The target is an SH3 domain-containing protein from Enterobacterales, or possibly one domain of it.

Target sequence: MNKLLTSLSILLFASYSYANNTNHISDNIKYGPLTEEEEVAVKSWVSNALKDGDSAKFKLGDKVISINGEPEPVYCGLVNAKNSYGAYSGWVIFKSFVARNAYGKIIAPVEIGIKHGDDPAMQIGDGKIFEKVLFDMCLEKGFFKGNYLNKELIGEKKN

Starting minibinder: MSFADMSPEELREELEALGVDPDNVEELRAFLRGMSELDQRVIKYYLDEDEPEDALEFVERRRPRAYRRLRRFFKSPEELALVIYVILSEN

Every structure and every verdict on binding here came from a computed prediction, not a measurement.

The first design changed two residues in the binder's fourth helix, Phe58 to His and Arg61 to Glu. Phe58 had rested against the target's Ala121 and Ile124, while Arg61 had touched both of those and Pro120, donating a hydrogen bond to the proline's backbone. The pair ranked worse than the starting binder, which remained the template, the design on which further mutations were made. No reliable binding pose emerged. A more polar ring and a negative charge may have suited this largely nonpolar patch poorly, though their effects could not be separated.

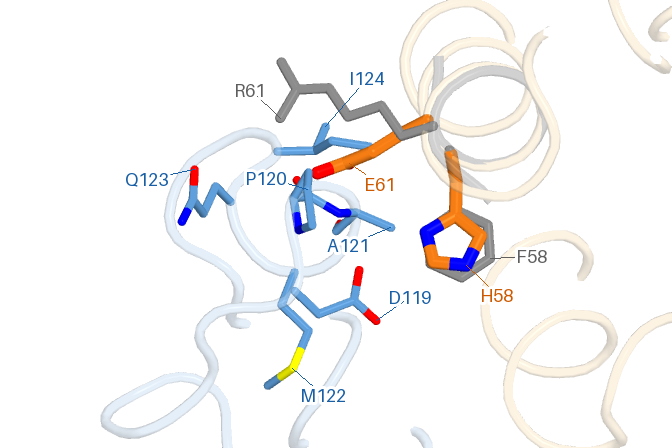
Phe58 to His and Arg61 to Glu near the target's Pro120, Ala121 and Ile124, with old side chains in gray, new ones in orange and target residues in blue. Dashes in these pictures mark polar contacts in a single prediction; some don't hold up in repeat predictions, and the text doesn't count them.

On the binder's third helix, the next design combined Leu38 to Glu with Arg41 to Val. Leu38 had nestled among the target's Glu111, Phe130, Val133, Leu134 and Met137. Arg41 had lain along Val133 and Met137 and formed a salt bridge with Glu140. Together, the mutations were predicted to diminish binding sharply, and the model could not place the binder with confidence. Either could have been responsible: one put an acid in a greasy hollow beside another acid, and the other removed a charge pair.

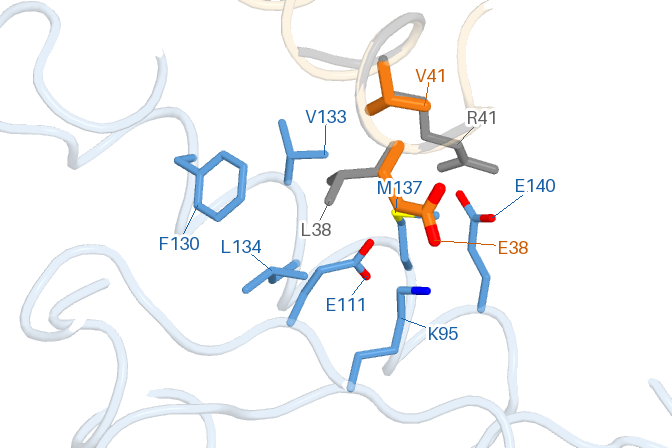
Leu38 to Glu and Arg41 to Val, with the target's Glu111, Phe130, Val133, Met137 and Glu140.

Phe58 to Arg, made alone, replaced the ring that touched the target's Ala121 and Ile124. This design ranked worse and had no dependable pose. Those target side chains cannot compensate a charge, so a long, charged residue was probably a poor match for them.

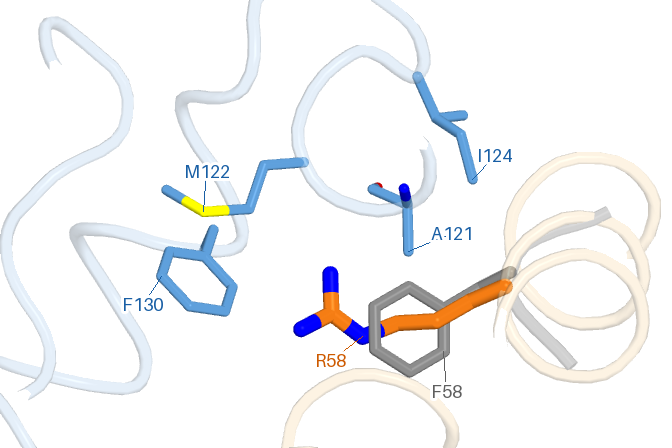
Phe58 to Arg beside the target's Ala121, Ile124 and Phe130.

Asp54 to Asn and Arg61 to His came next, both in the fourth helix. Asp54 had leaned on the target's Ile124, and Arg61 had covered Pro120, Ala121 and Ile124. The design ranked better and became the template. Asn54 and His61 touched the same target residues as their predecessors, although the hydrogen bond to Pro120 disappeared. That bond was evidently dispensable, and trading two charges for largely neutral groups may have made the nonpolar patch easier to bury. Neither mutation could claim the gain alone.

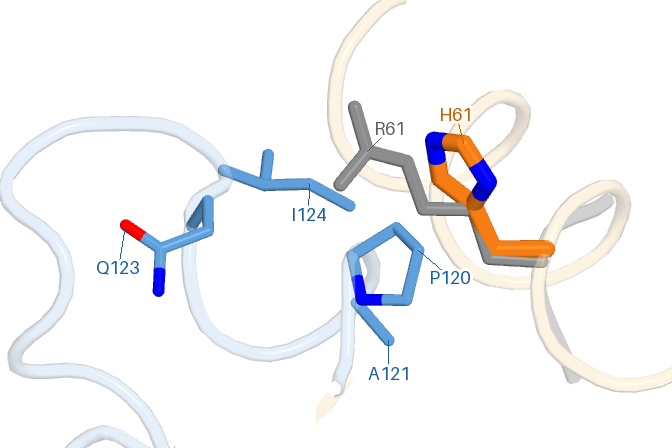
Arg61 to His with the target's Pro120, Ala121 and Ile124.

Another design paired Pro22 to Glu with Leu38 to Arg. Pro22, in the binder's second helix, had no consistent contact with the target, whereas Leu38 filled the hollow lined by Phe130, Val133, Leu134 and Met137. It ranked far worse than the template, leaving no trustworthy pose. The target's nearby Glu111 might have seemed a partner for arginine, but burying a charge among those hydrophobic residues was probably costly. An effect of Pro22 on the fold could not be excluded.

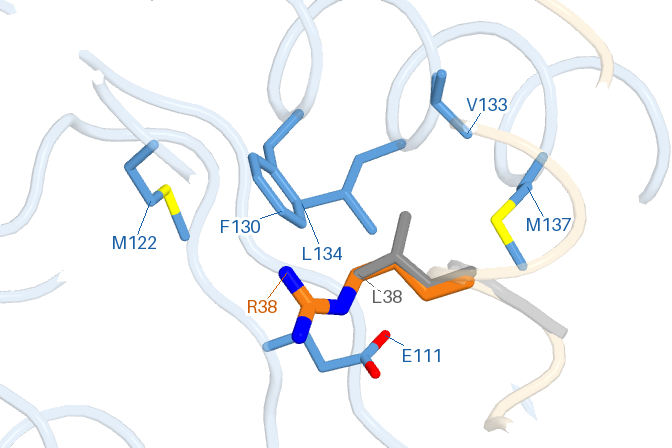
Leu38 to Arg among the target's Glu111, Phe130, Val133, Leu134 and Met137.

Leu38 to Ala and Val42 to Met altered neighboring turns of the third helix. Leu38 occupied its hollow, and Val42 sat against the target's Ile129, Phe130 and Val133. The prediction was for greatly diminished binding, with the binder's placement uncertain. Both new residues were nonpolar, which suggested that shape mattered too. Alanine may have left a cavity, methionine may have crowded the interface, or both.

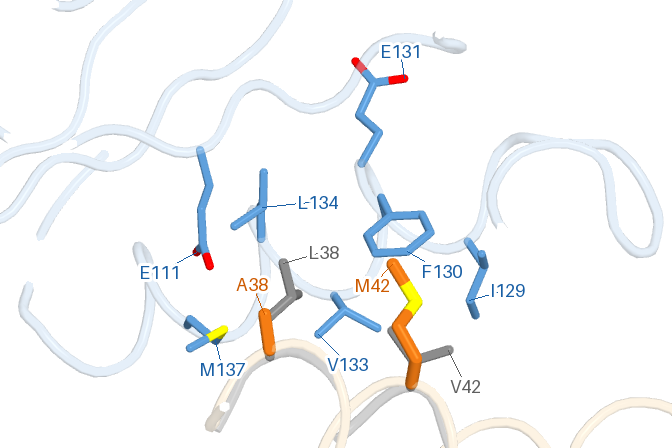
Leu38 to Ala and Val42 to Met facing the target's Ile129, Phe130, Val133 and Leu134.

Leu38 to Asn was then tried with Tyr45 to Asp. Besides the leucine in the hollow, this replaced a ring that lay across the target's Ile129, Lys132 and Val133. The combination ranked far worse, and no convincing complex was found. Asparagine is close to leucine in size but polar, and aspartate is much shorter than tyrosine, so the two probably stripped away much of the helix's hydrophobic face.

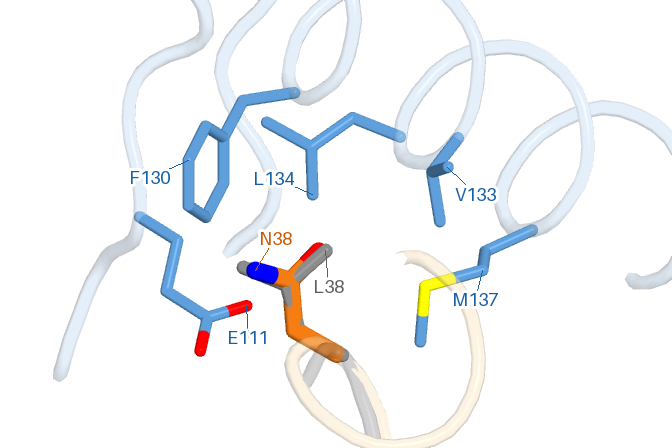
Leu38 to Asn with the target's Phe130, Val133, Leu134 and Met137.

In the fourth helix, Asn54 to Leu changed a side chain whose only partner was the target's Ile124. The ranking stayed about level, and the template kept its asparagine. Leu54 still touched Ile124, while elsewhere the binder's Tyr45 lost contact with Val133. Position 54 seemed to be a tolerant spot where extra hydrophobicity bought little.

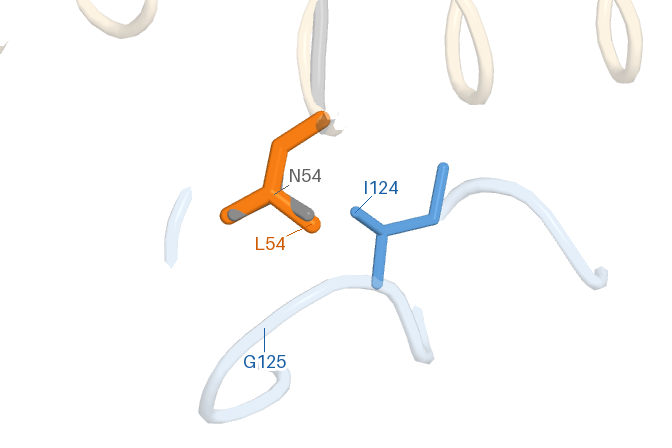
Asn54 to Leu next to the target's Ile124 and Gly125.

Arg41 to Lys and Val42 to Phe changed adjacent residues in the third helix. The arginine had touched the target's Val133 and Met137 and paired with Glu140, and the valine had met Ile129, Phe130 and Val133. These mutations were predicted to diminish binding. In a shifted pose, Lys41 kept only Met137. Phe42 retained the valine's partners and reached Met122, as did the binder's Phe58, but Phe58 lost Phe130 and Leu38 lost Val133 and Leu134. The bulky ring may have pried the helix from its seat, and lysine, despite its charge, did not preserve the salt bridge.

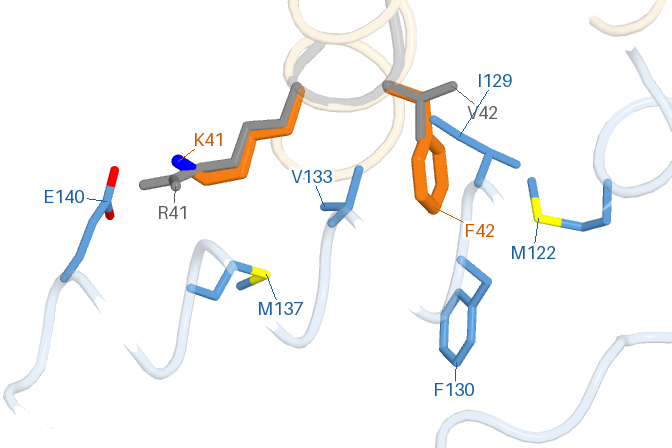
Arg41 to Lys and Val42 to Phe with the target's Met122, Phe130, Val133, Met137 and Glu140.

Glu57 to Gln removed the charge from a fourth-helix residue that rested on the target's Ile124. Predicted binding was essentially unchanged, so the mutation was not kept. Gln57 made the same contact, suggesting that the charge mattered little here.

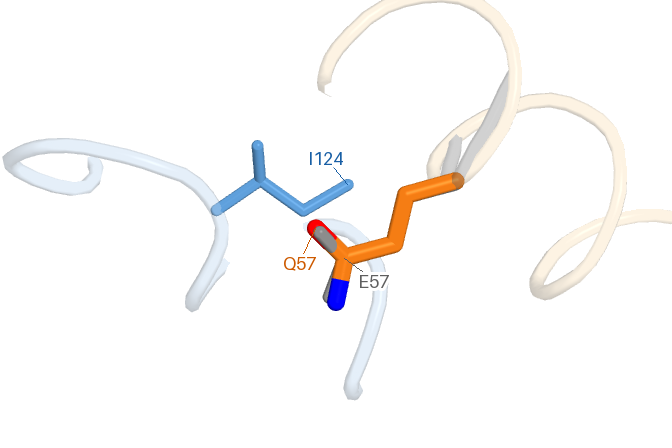
Glu57 to Gln beside the target's Ile124.

Arg41 to Glu, on its own, reversed the charge of the residue that lay over the target's Val133 and Met137 and paired with Glu140. It ranked far worse, and the model settled on no clear pose. An attraction to Glu140 had probably become a repulsion. This result tied a large loss to position 41 alone, in keeping with the poorer designs that had carried valine or lysine there.

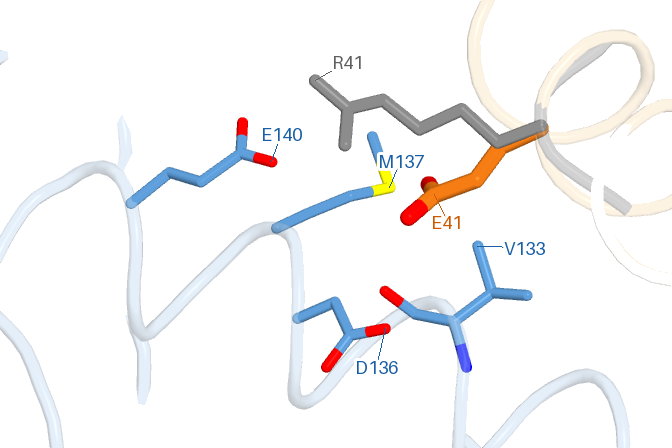
Arg41 to Glu near the target's Val133, Asp136, Met137 and Glu140.

Ser36 to Lys was combined with Tyr46 to Trp. Ser36, in the loop before the third helix, had made no lasting target contact. Tyr46, within that helix, had touched the target's Ile124 and Ile129 and hydrogen-bonded to the backbone of Ile124. The pair was predicted to boost binding, and both mutations entered the template. Lys36 formed a salt bridge with Glu111, and Trp46 kept both isoleucine contacts without the hydrogen bond. The new charge pair, the broader ring or both could have supplied the gain.

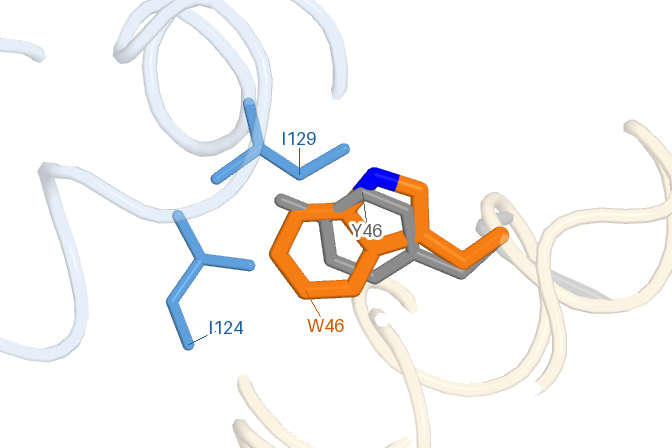
Tyr46 to Trp against the target's Ile124 and Ile129.

Leu38 to Arg returned on this template, now with Glu57 to Ala. Leu38 had been touching the target's Glu111, Phe130, Val133 and Leu134, and Glu57 only Ile124. The design ranked far worse and yielded no credible pose. Arginine at 38 had now accompanied a large loss with two different partner mutations, making it the likelier cause.

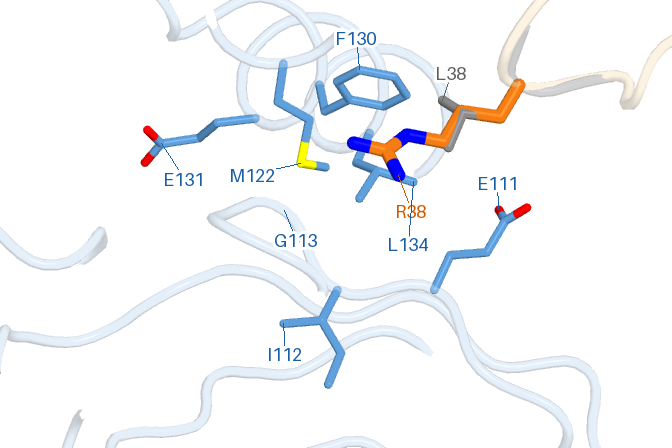
Leu38 to Arg with the target's Glu111, Phe130 and Leu134.

Phe58 to Val shrank a fourth-helix residue that by now contacted the target's Ala121, Ile124 and Phe130. This single mutation ranked better and was carried forward. Val58 only grazed those residues, but other contacts appeared: the binder's Leu38 regained Met137, Trp46 reached Gly125, and Arg62 met Phe130. Meanwhile, Val42 lost Ile129 and His61 lost Ile124. A small nonpolar residue may have let its neighbors settle more favorably, without the polarity that histidine or arginine had brought to this position.

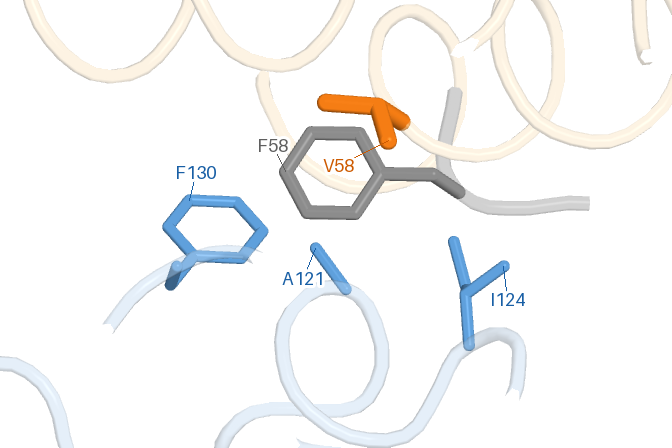
Phe58 to Val facing the target's Ala121, Ile124 and Phe130.

Phe3 to Met and Val42 to Ile followed. Phe3, near the binder's N-terminus, had no regular target partner, while Val42 pressed against the target's Phe130 and Val133. The design was predicted to diminish binding severely, and its pose was unresolved. Isoleucine adds just one carbon, but like methionine and phenylalanine before it, it may have overfilled a tight space. The change at position 3 could also have contributed.

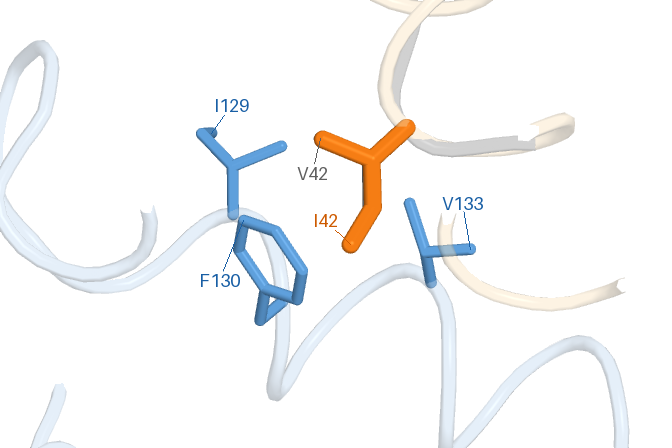
Val42 to Ile with the target's Ile129, Phe130 and Val133.

Two acids in the third helix were neutralized by Glu37 to Gln and Asp48 to Ser. Glu37 had rested on the target's Met137, and Asp48 had no stable contact. The result ranked far worse. The binder shifted, leaving Gln37 just brushing Met137, Ser48 still without a partner and Tyr45 parted from Lys132. The binder's Ala30, Phe31 and Val58 picked up contacts with Phe97, Pro109 and Ile124, respectively. These changes did not readily explain so large a loss.

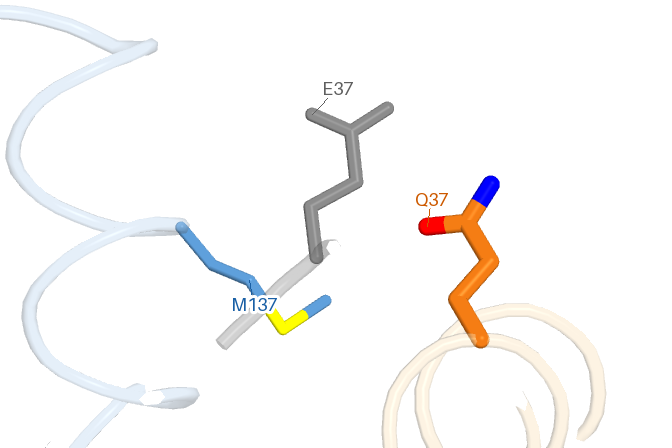
Glu37 to Gln beside the target's Met137.

Ala4 to Met and His61 to Gln altered an N-terminal residue with no persistent contact and a fourth-helix residue lying on the target's Pro120 and Ala121. The design ranked about the same, and the template stood. Although the pose moved, Gln61 kept both contacts and Met4 gained none. Position 61 apparently did not need a ring, and another neutral polar residue could serve.

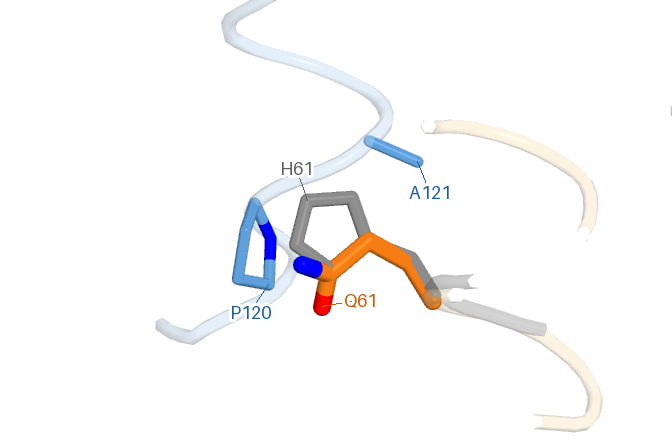
His61 to Gln with the target's Pro120 and Ala121.

Asp5 to Glu was paired with Arg62 to Glu. Asp5 had no steady partner on the target, whereas Arg62, in the fourth helix, formed a salt bridge with Asp119 and touched Phe130. A steep drop in binding was predicted. Glu5 stayed out of the interface, and Glu62 paired with the target's Lys115 in a displaced pose. The binder's Tyr45 lost Lys132, Trp46 lost Ile124, and His61 lost Pro120. The charge reversal was the likelier cause, with a new salt bridge failing to make up for disrupted packing.

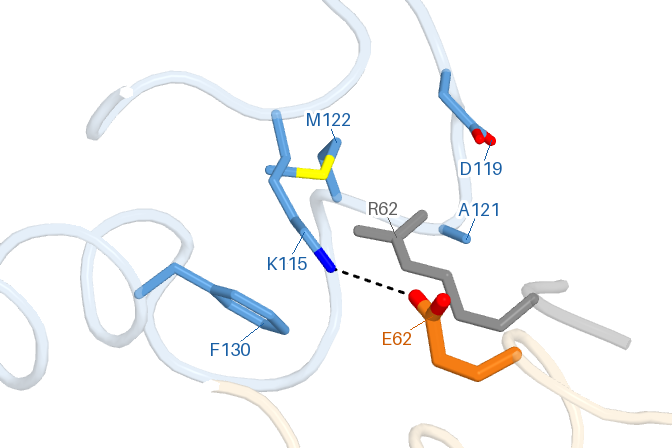
Arg62 to Glu among the target's Lys115, Asp119 and Phe130.

The best design overall was the template carrying Ser36 to Lys, Tyr46 to Trp, Asp54 to Asn, Phe58 to Val and Arg61 to His. It ranked far better than the start, with a confidently predicted interface.

Final sequence: MSFADMSPEELREELEALGVDPDNVEELRAFLRGMKELDQRVIKYWLDEDEPENALEVVEHRRPRAYRRLRRFFKSPEELALVIYVILSEN

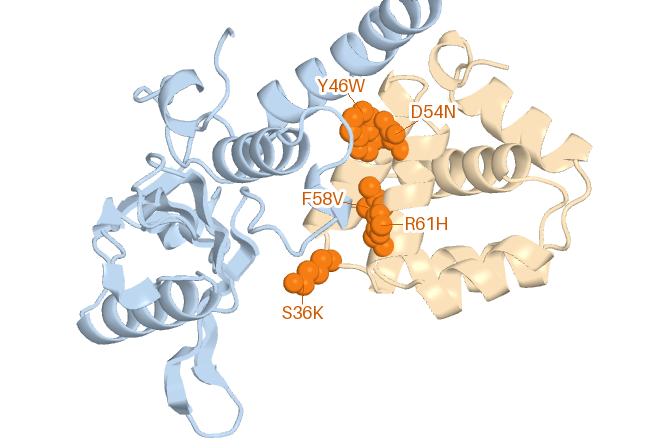
The whole final complex, with the target in pale blue, the binder in pale orange and the side chains that differ from the start as orange spheres.

Against this target, the predictions favored a closely fitted hydrophobic face flanked by arginines. On the binder's third helix, that meant Leu38 in the hollow formed by the target's Phe130, Val133, Leu134 and Met137, a compact Val42 beside it, and aromatic residues at 45 and 46 covering Ile129, with Trp46 reaching Ile124 and Gly125. Arg41 paired with the target's Glu140, and Arg62 with Asp119. Lys36 may have helped, though its bridge to Glu111 was not among the final contacts.

On the fourth helix, the predictions favored a small nonpolar residue at 58 and accepted histidine or glutamine at 61, over the target's Pro120 and Ala121. Positions 54 and 57, beside Ile124, tolerated some variation. The clearest things to avoid were an acid at 41 and arginine at 58. Paired mutations also argued against polar, charged or tiny residues at 38, anything larger than valine at 42, an acid at 62, and neutralizing Glu37 and Asp48 together.